# Mutating a minibinder against an acyl carrier protein

The target is an acyl carrier protein from Burkholderiales.

Target sequence: MSNVENKVGAITLEQVAEVVAKRFKLKIERIVEEATLEELGFDSLSQVDLALLLEKKLDIKIPDAELAKINSIGDILQFANAELV

Starting binder sequence: SSKEELEKLKKIVRKILDKLAEDDDDDEFDFEFEVDDEEARELLRIVKQDPEGRKMLRKMVRIYKEARESDKDPFVIRKFAEKFLKFIEKKSQ

Here is the predicted structure of the unmutated complex.
Amino acid sequence: MSNVENKVGAITLEQVAEVVAKRFKLKIERIVEEATLEELGFDSLSQVDLALLLEKKLDIKIPDAELAKINSIGDILQFANAELV
Amino acid sequence: SSKEELEKLKKIVRKILDKLAEDDDDDEFDFEFEVDDEEARELLRIVKQDPEGRKMLRKMVRIYKEARESDKDPFVIRKFAEKFLKFIEKKSQ
């Protein structure tokens, strides 16, 4: 019963990886859930850039307080899918 | 209070970025432009003297333009004000 509705609204790793790889010129295979933003080369300015990209392309709205807690691609996915409720 | 100081710095940073965003020659800022605020002029002078500071400004202007399109400019200005402060503190050592 619940599996169909979740699939329609879920933000996937593939969606995030596609927009991030294109914007920041990263190899898409590097963008996996366990990858940290630091390992991918994000600094404080590019993390702001990332937050704006995610909102613009994927409608993922990360409040300022929560942005400081995001360290990995998996954290982005967890936040984005929790907000769908 | 420190909230009032942060709000003042955010206004200064906004003035700088608004002015730099007016210049469509995005790679070569016209450093002869006028900023009416004395504190903004001094902050800009300090940052522009340093190659890292100029690179930081170029990134900030690009991001700021996009943030304005998304109504995220208050968030971005706060983050950039914090970055300017850290840049100045590093230079003062």

All structures and effects described here come from computer prediction, and none has been confirmed by experiment.

Trial 1. The starting design, the first baseline, receives R62F, F75L and V76T. On binder helix 3, R62 forms a salt bridge with target D49 while lying near the like charge of target R23. On helix 4, F75 packs against target V48, D64 and L67, and V76 against target L52. Predicted affinity decreases, and the baseline stays. The variant has no reliably modelled position on the target, so the lost charge, missing ring and added hydroxyl cannot be judged separately.

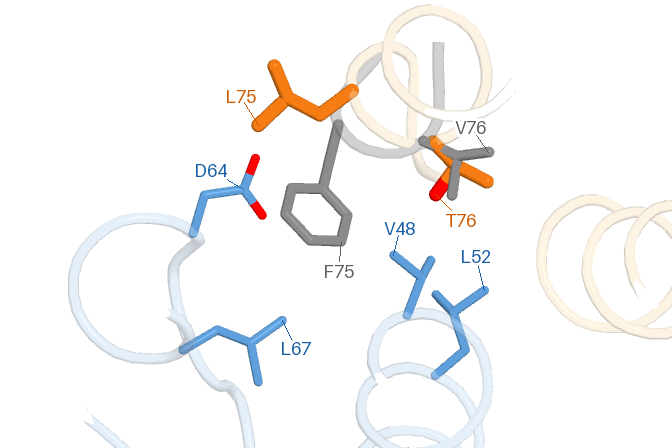
F75L and V76T near target V48, L52, D64 and L67, with old side chains gray, new ones orange and target residues blue. These views use one predicted model apiece and draw its polar contacts as dashes; the text follows the consensus of the predictions, so the two can differ.

Trial 2. M60W enlarges a helix 3 residue that rests on target L45, and F75I replaces the ring touching target V48, D64 and L67. The pair is predicted to be damaging and is dropped. The binder's placement becomes uncertain. Tryptophan may crowd L45, or the β-branched isoleucine may fit its helical site poorly.

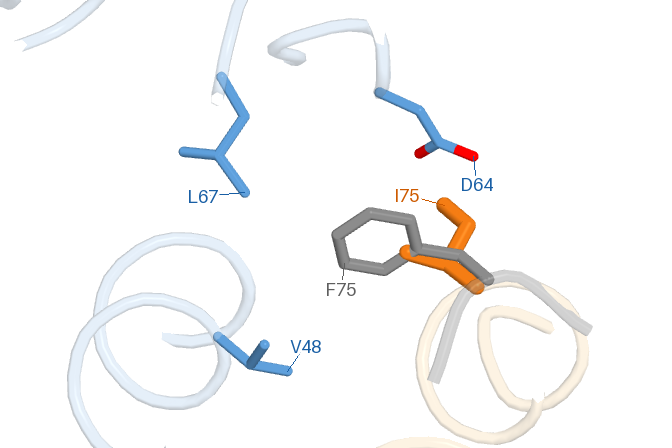
F75I, overlaid on the baseline pose, with target V48, D64 and L67.

Trial 3. K59M and E66S remove two charges from helix 3, and F75Y adds a hydroxyl to the ring lying against target V48, D64 and L67. Binder K59 pairs with target D43 and packs on target L45; binder E66 pairs with target R23 but sits near the negative target D49. Predicted affinity is essentially unchanged, so the baseline stands. M59 still touches L45, S66 has no lasting contact, and Y75 trades its packing on V48 and L67 for a hydrogen bond to D64, which it still leans on. Either the two salt bridges contribute little or other changes offset their loss.

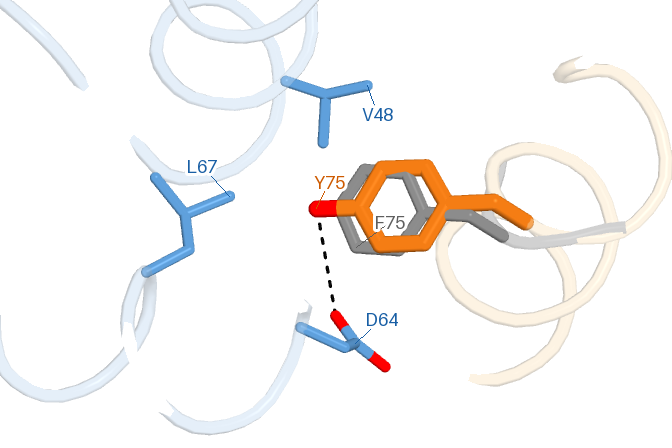
F75Y with target V48, D64 and L67.

Trial 4. R62N and E66N neutralize the binder residues paired with target D49 and R23, respectively. The substitutions are predicted to be tolerated, without a gain that would displace the baseline. N62 loses steady contact, and N66 only grazes target R23, L52 and K56. Meanwhile, binder K72 exchanges its salt bridge with target E55 for a hydrogen bond to the backbone of target I62. Each replaced residue had both an opposite and a like charge nearby, so attraction and repulsion may have largely cancelled.

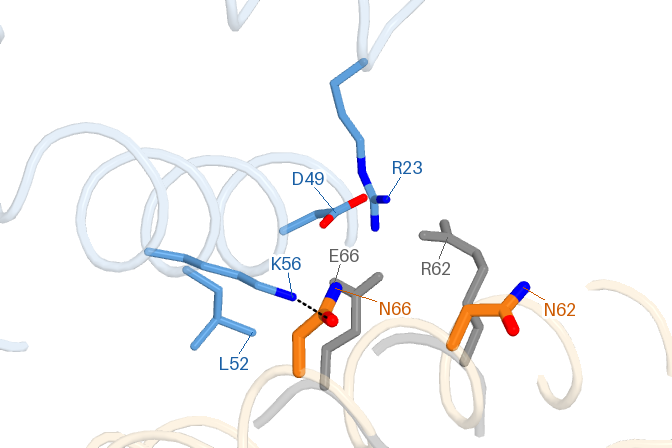
E66N and R62N with target R23, D49, L52 and K56.

Trial 5. The mutations are A67M, K72Y and F75H. Binder A67, on helix 3, brushes target L52. Binder K72, on helix 4, packs against target L52 and E55 and forms a salt bridge with the latter, while F75 covers target V48, D64 and L67. The modelled interface deteriorates, and the variant is discarded. With no dependable pose, the cause is open, though losing the positive charge beside E55 and crowding L52 with methionine are both plausible.

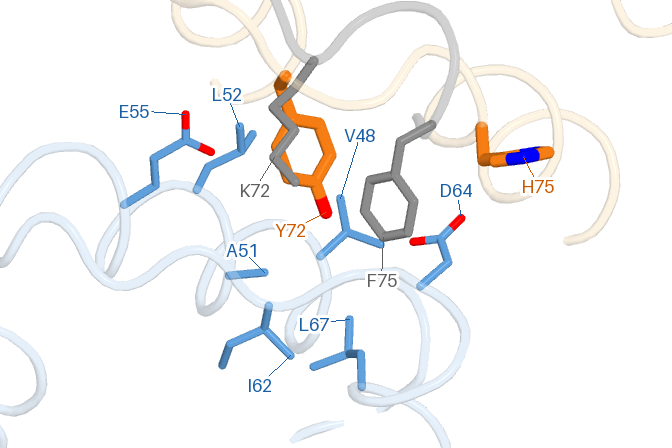
K72Y and F75H amid target V48, A51, L52, E55, I62, D64 and L67.

Trial 6. I63T and F80M alter two binder residues that meet target L45 from different helices: I63 on helix 3, which also touches target D49, and F80 on helix 4. This variant comes out behind in the prediction, leaving the baseline in place. Its docking is unresolved. A smaller, polar threonine and a flexible methionine probably enclose the exposed leucine less well than the original pair.

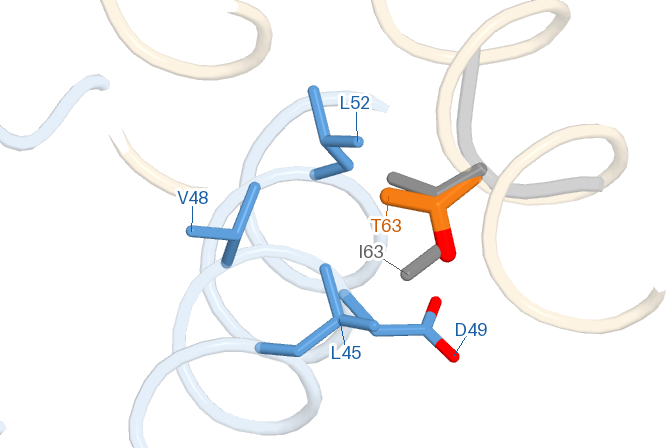
I63T with target L45, V48, D49 and L52.

Trial 7. R62V, I63V and K79I place β-branched residues at three binder sites. R62 pairs with target D49, I63 packs on target L45 and D49, and K79, on helix 4, lies against target V48. Predicted affinity falls, and none of the three is kept. No trustworthy arrangement of the complex emerges. Shortening I63 may leave a gap over L45, and adjacent valines may weaken helix 3, but neither effect is isolated.

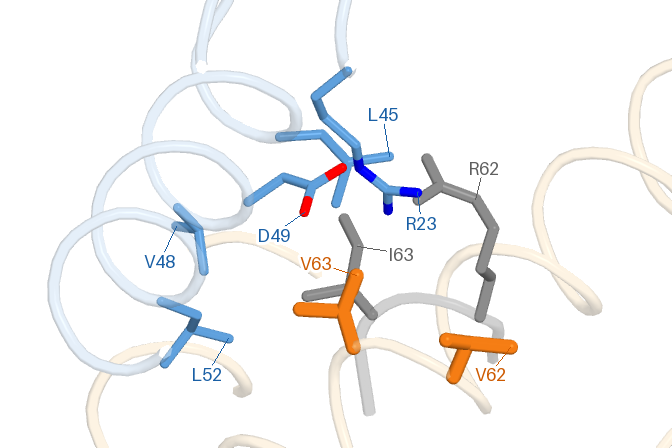
I63V and R62V with target R23, L45, V48, D49 and L52.

Trial 8. I63A trims the binder side chain that covers target L45 and D49, and A67S adds a hydroxyl where the binder lightly meets target L52. The modelled interface deteriorates sharply, so the baseline is retained. The model cannot place this variant with confidence. Both mutations reduce the nonpolar surface offered to the target's leucines, and the three carbons removed from I63 are the likelier source of the cost.

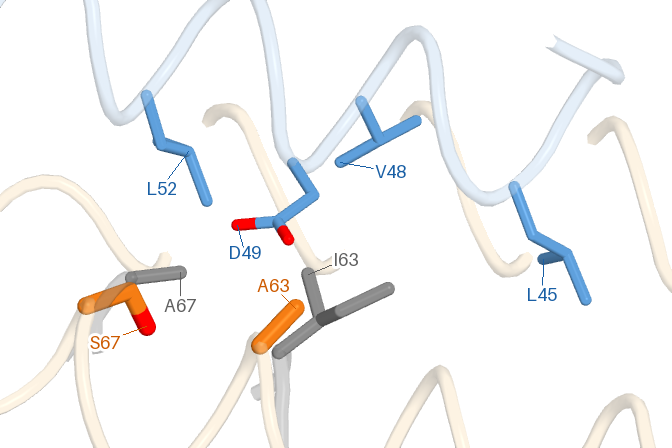
I63A and A67S with target L45, V48, D49 and L52.

Trial 9. E66D shortens the binder's partner for target R23, A67E puts a charge at the slight contact with target L52, and F75L reduces the side chain on target V48, D64 and L67. Together they are predicted to be damaging and are set aside. The binding geometry is uncertain. A carboxylate beside a leucine could be costly, since it may shed water without finding a polar partner, although the other mutations may contribute.

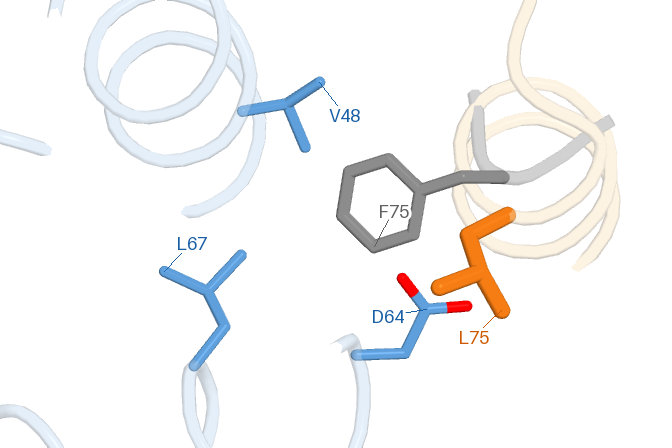
F75L, superimposed on the baseline pose, with target V48, D64 and L67.

Trial 10. E66D is now combined with F80Y. Binder E66 lies between target R23 and D49, and binder F80 packs on target L45. Predicted affinity decreases and the baseline holds, with no convincing pose for the variant. Since neutral residues at binder position 66 were tolerated, a lost salt bridge is an unlikely explanation alone. Aspartate may keep the repulsion from D49 while reaching R23 less well, or the tyrosine hydroxyl may disturb packing around L45.

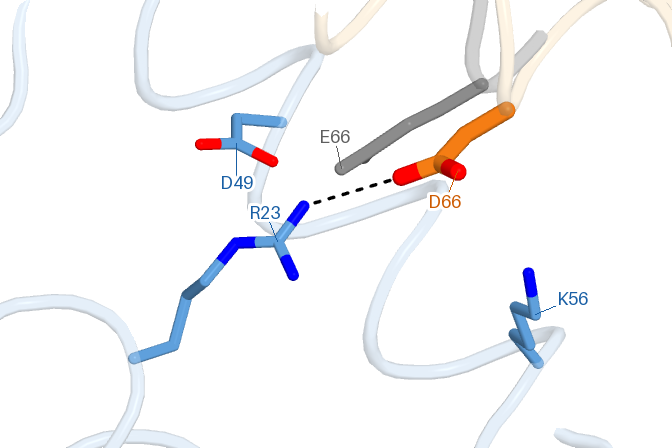
E66D with target R23, D49 and K56.

Trial 11. The binder receives I63F, E66Q and V76A, at residues that contact target L45 and D49, target R23, and target L52, respectively. The variant comes out far behind in the prediction and is not adopted. Its position on the target is poorly defined. Neutralizing position 66 has been tolerated before, so suspicion falls on a ring too bulky for position 63 and a cavity left at position 76.

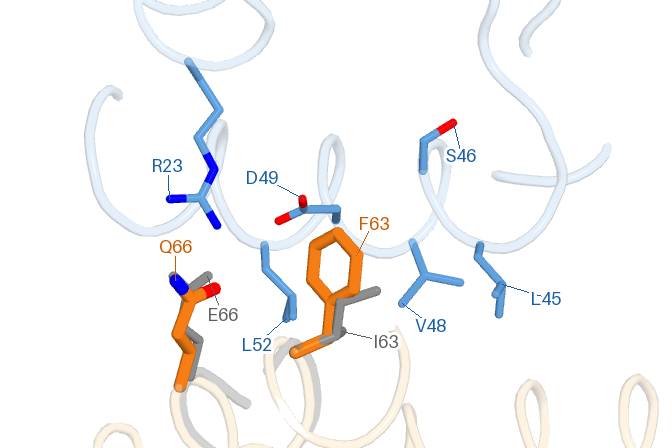
I63F and E66Q, overlaid on the baseline pose, with target R23, L45, S46, V48, D49 and L52.

Trial 12. K72R and K79V both change binder helix 4, where K72 touches target L52 and pairs with target E55, and K79 lies on target V48. Predicted affinity increases greatly, and this variant becomes the baseline. R72 keeps the L52 contact and the E55 salt bridge, adds a salt bridge to target D64, and hydrogen bonds to the backbone of target I62. V79 packs against both target S44 and V48. Arginine's broad guanidinium group can engage several acceptors at once, whereas the modelled lysine bonded to either E55 or I62. Valine plausibly supplies a compact nonpolar partner for V48. How the gain divides between them is unknown.

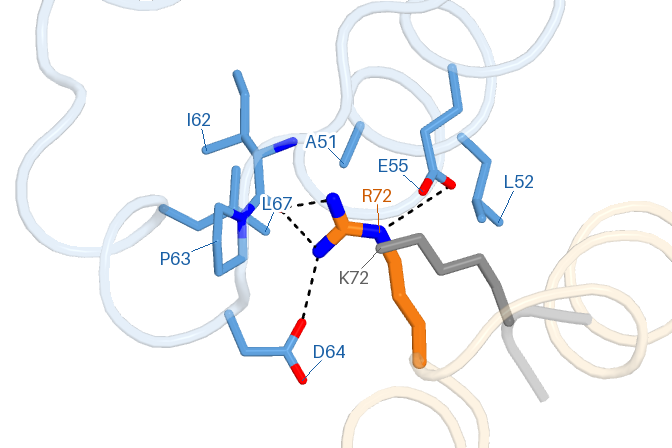
K72R with target A51, L52, E55, I62, P63, D64 and L67.

Trial 13. E66W and A67Y put aromatic rings side by side on binder helix 3. In the current baseline, E66 pairs with target K56 and A67 just reaches target L52. The combination is predicted to be severely damaging and is dropped. W66 spreads over target R23, L52, L53 and K56, and Y67 packs on L52, but the K56 salt bridge disappears, as does the one between binder R62 and target D49. The added contacts do not explain the decline; the rings may be too large to let the helix seat well.

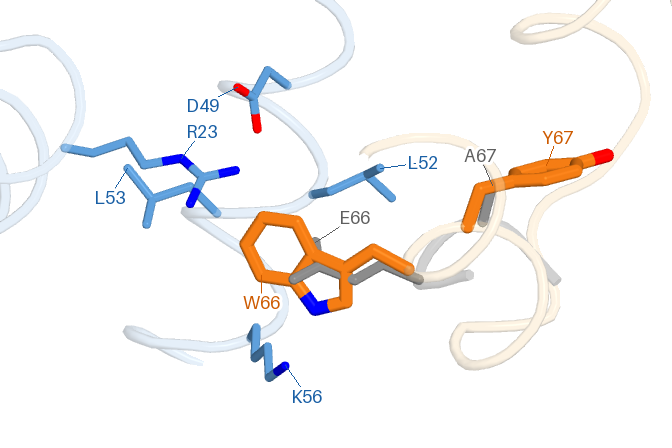
E66W and A67Y with target R23, D49, L52, L53 and K56.

Trial 14. K59R and S70A modify binder helix 3. In this baseline, K59 only packs on target L45, and S70 skims target L52 and E55. The modelled interface improves, and both mutations are carried forward. R59 retains the L45 contact while forming a salt bridge with target D43 and a hydrogen bond to target S46. A70 makes the same faint contacts as serine. The arginine's extra polar bonds are the likelier reason, although alanine may help by stabilizing the helix.

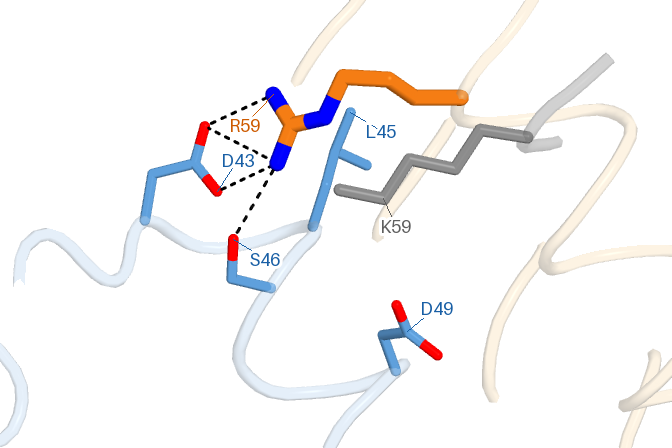
K59R with target D43, L45, S46 and D49.

Trial 15. The mutations are I46F, F75L and K83E. Binder I46, on helix 2, has no persistent target contact, and F75 packs on target V48, D64 and L67. Binder K83, on helix 4, touches target L45 and here pairs with target D43. The set is predicted to be advantageous and becomes the baseline. Binder F46 stays out of the interface, L75 touches only D64, and E83 hydrogen bonds to target S44 while keeping the L45 contact. A carboxylate is a good acceptor for serine, but the contacts do not clearly account for the gain. F75L also appeared in trials 1 and 9, so those setbacks may reflect its companion mutations or the earlier background.

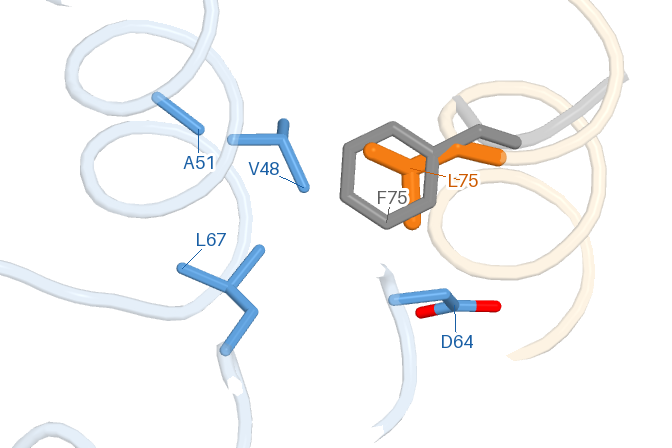
F75L with target V48, A51, D64 and L67.

Trial 16. L9M and K11R on binder helix 1 are combined with E38P on helix 2, all at sites without steady target contact. Predicted affinity drops steeply, and the baseline is kept. The new residues likewise stay clear of the target, yet binder R59 loses its hydrogen bond to target S46 and binder V76 its packing on target V48. The effect appears indirect, perhaps because proline, which cannot donate a backbone hydrogen bond, disturbs helix 2 and shifts the binding helices.

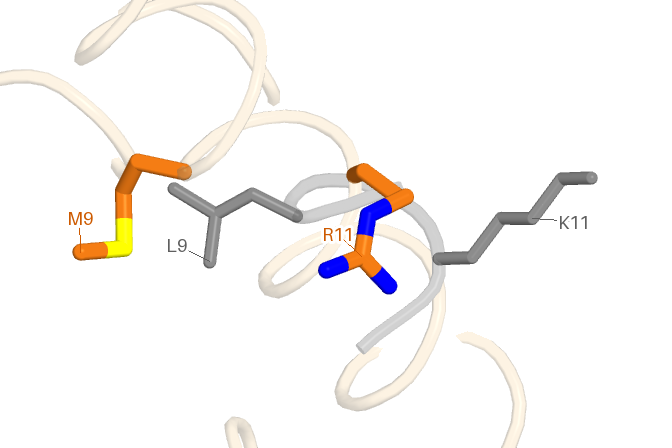
L9M and K11R, with no target residue near enough to be drawn.

The best design is the one from trial 15. It carries I46F, K59R, S70A, K72R, F75L, K79V and K83E, and it comes out far ahead of the start in the prediction, with a confidently modelled interface.

Final binder sequence: SSKEELEKLKKIVRKILDKLAEDDDDDEFDFEFEVDDEEARELLRFVKQDPEGRKMLRRMVRIYKEAREADRDPLVIRVFAEEFLKFIEKKSQ

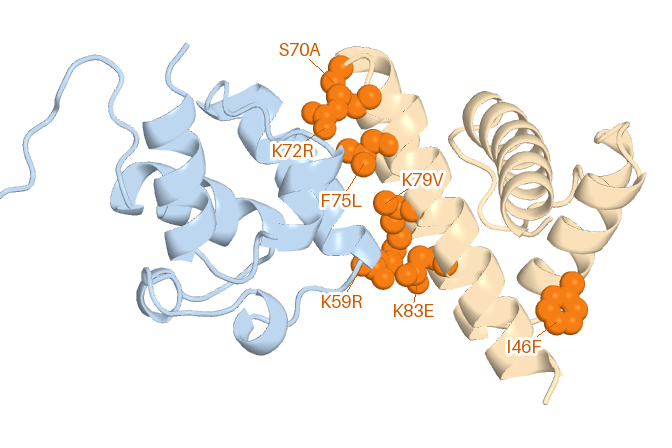
The final complex, with the target pale blue, the binder pale orange and the side chains that differ from the start as orange spheres.

Against this target, the predictions favor close nonpolar packing on L45, V48 and L52, supplied by binder helices 3 and 4. Binder M60, I63 and F80 surround L45, V76 and V79 meet V48, and the small A67 rests on L52. Around this core, they favor arginine at binder position 59, facing target D43 and S46, and at position 72, facing target E55 and the I62 backbone. Binder E83 provides an acceptor for target S44. Binder position 75, beside target D64, accommodates phenylalanine, tyrosine or leucine in suitable combinations, and the charges at positions 62 and 66 appear dispensable in the starting design.

The predictions disfavor variants that shrink or enlarge binder I63, replace M60 or F80, shrink V76 or make it polar, or put bulky or polar groups at position 67. Paired aromatic rings at positions 66 and 67 and a proline in helix 2 also belong to variants that fare badly. Because every trial combines mutations, these preferences are inferences about positions and not isolated effects of single residues.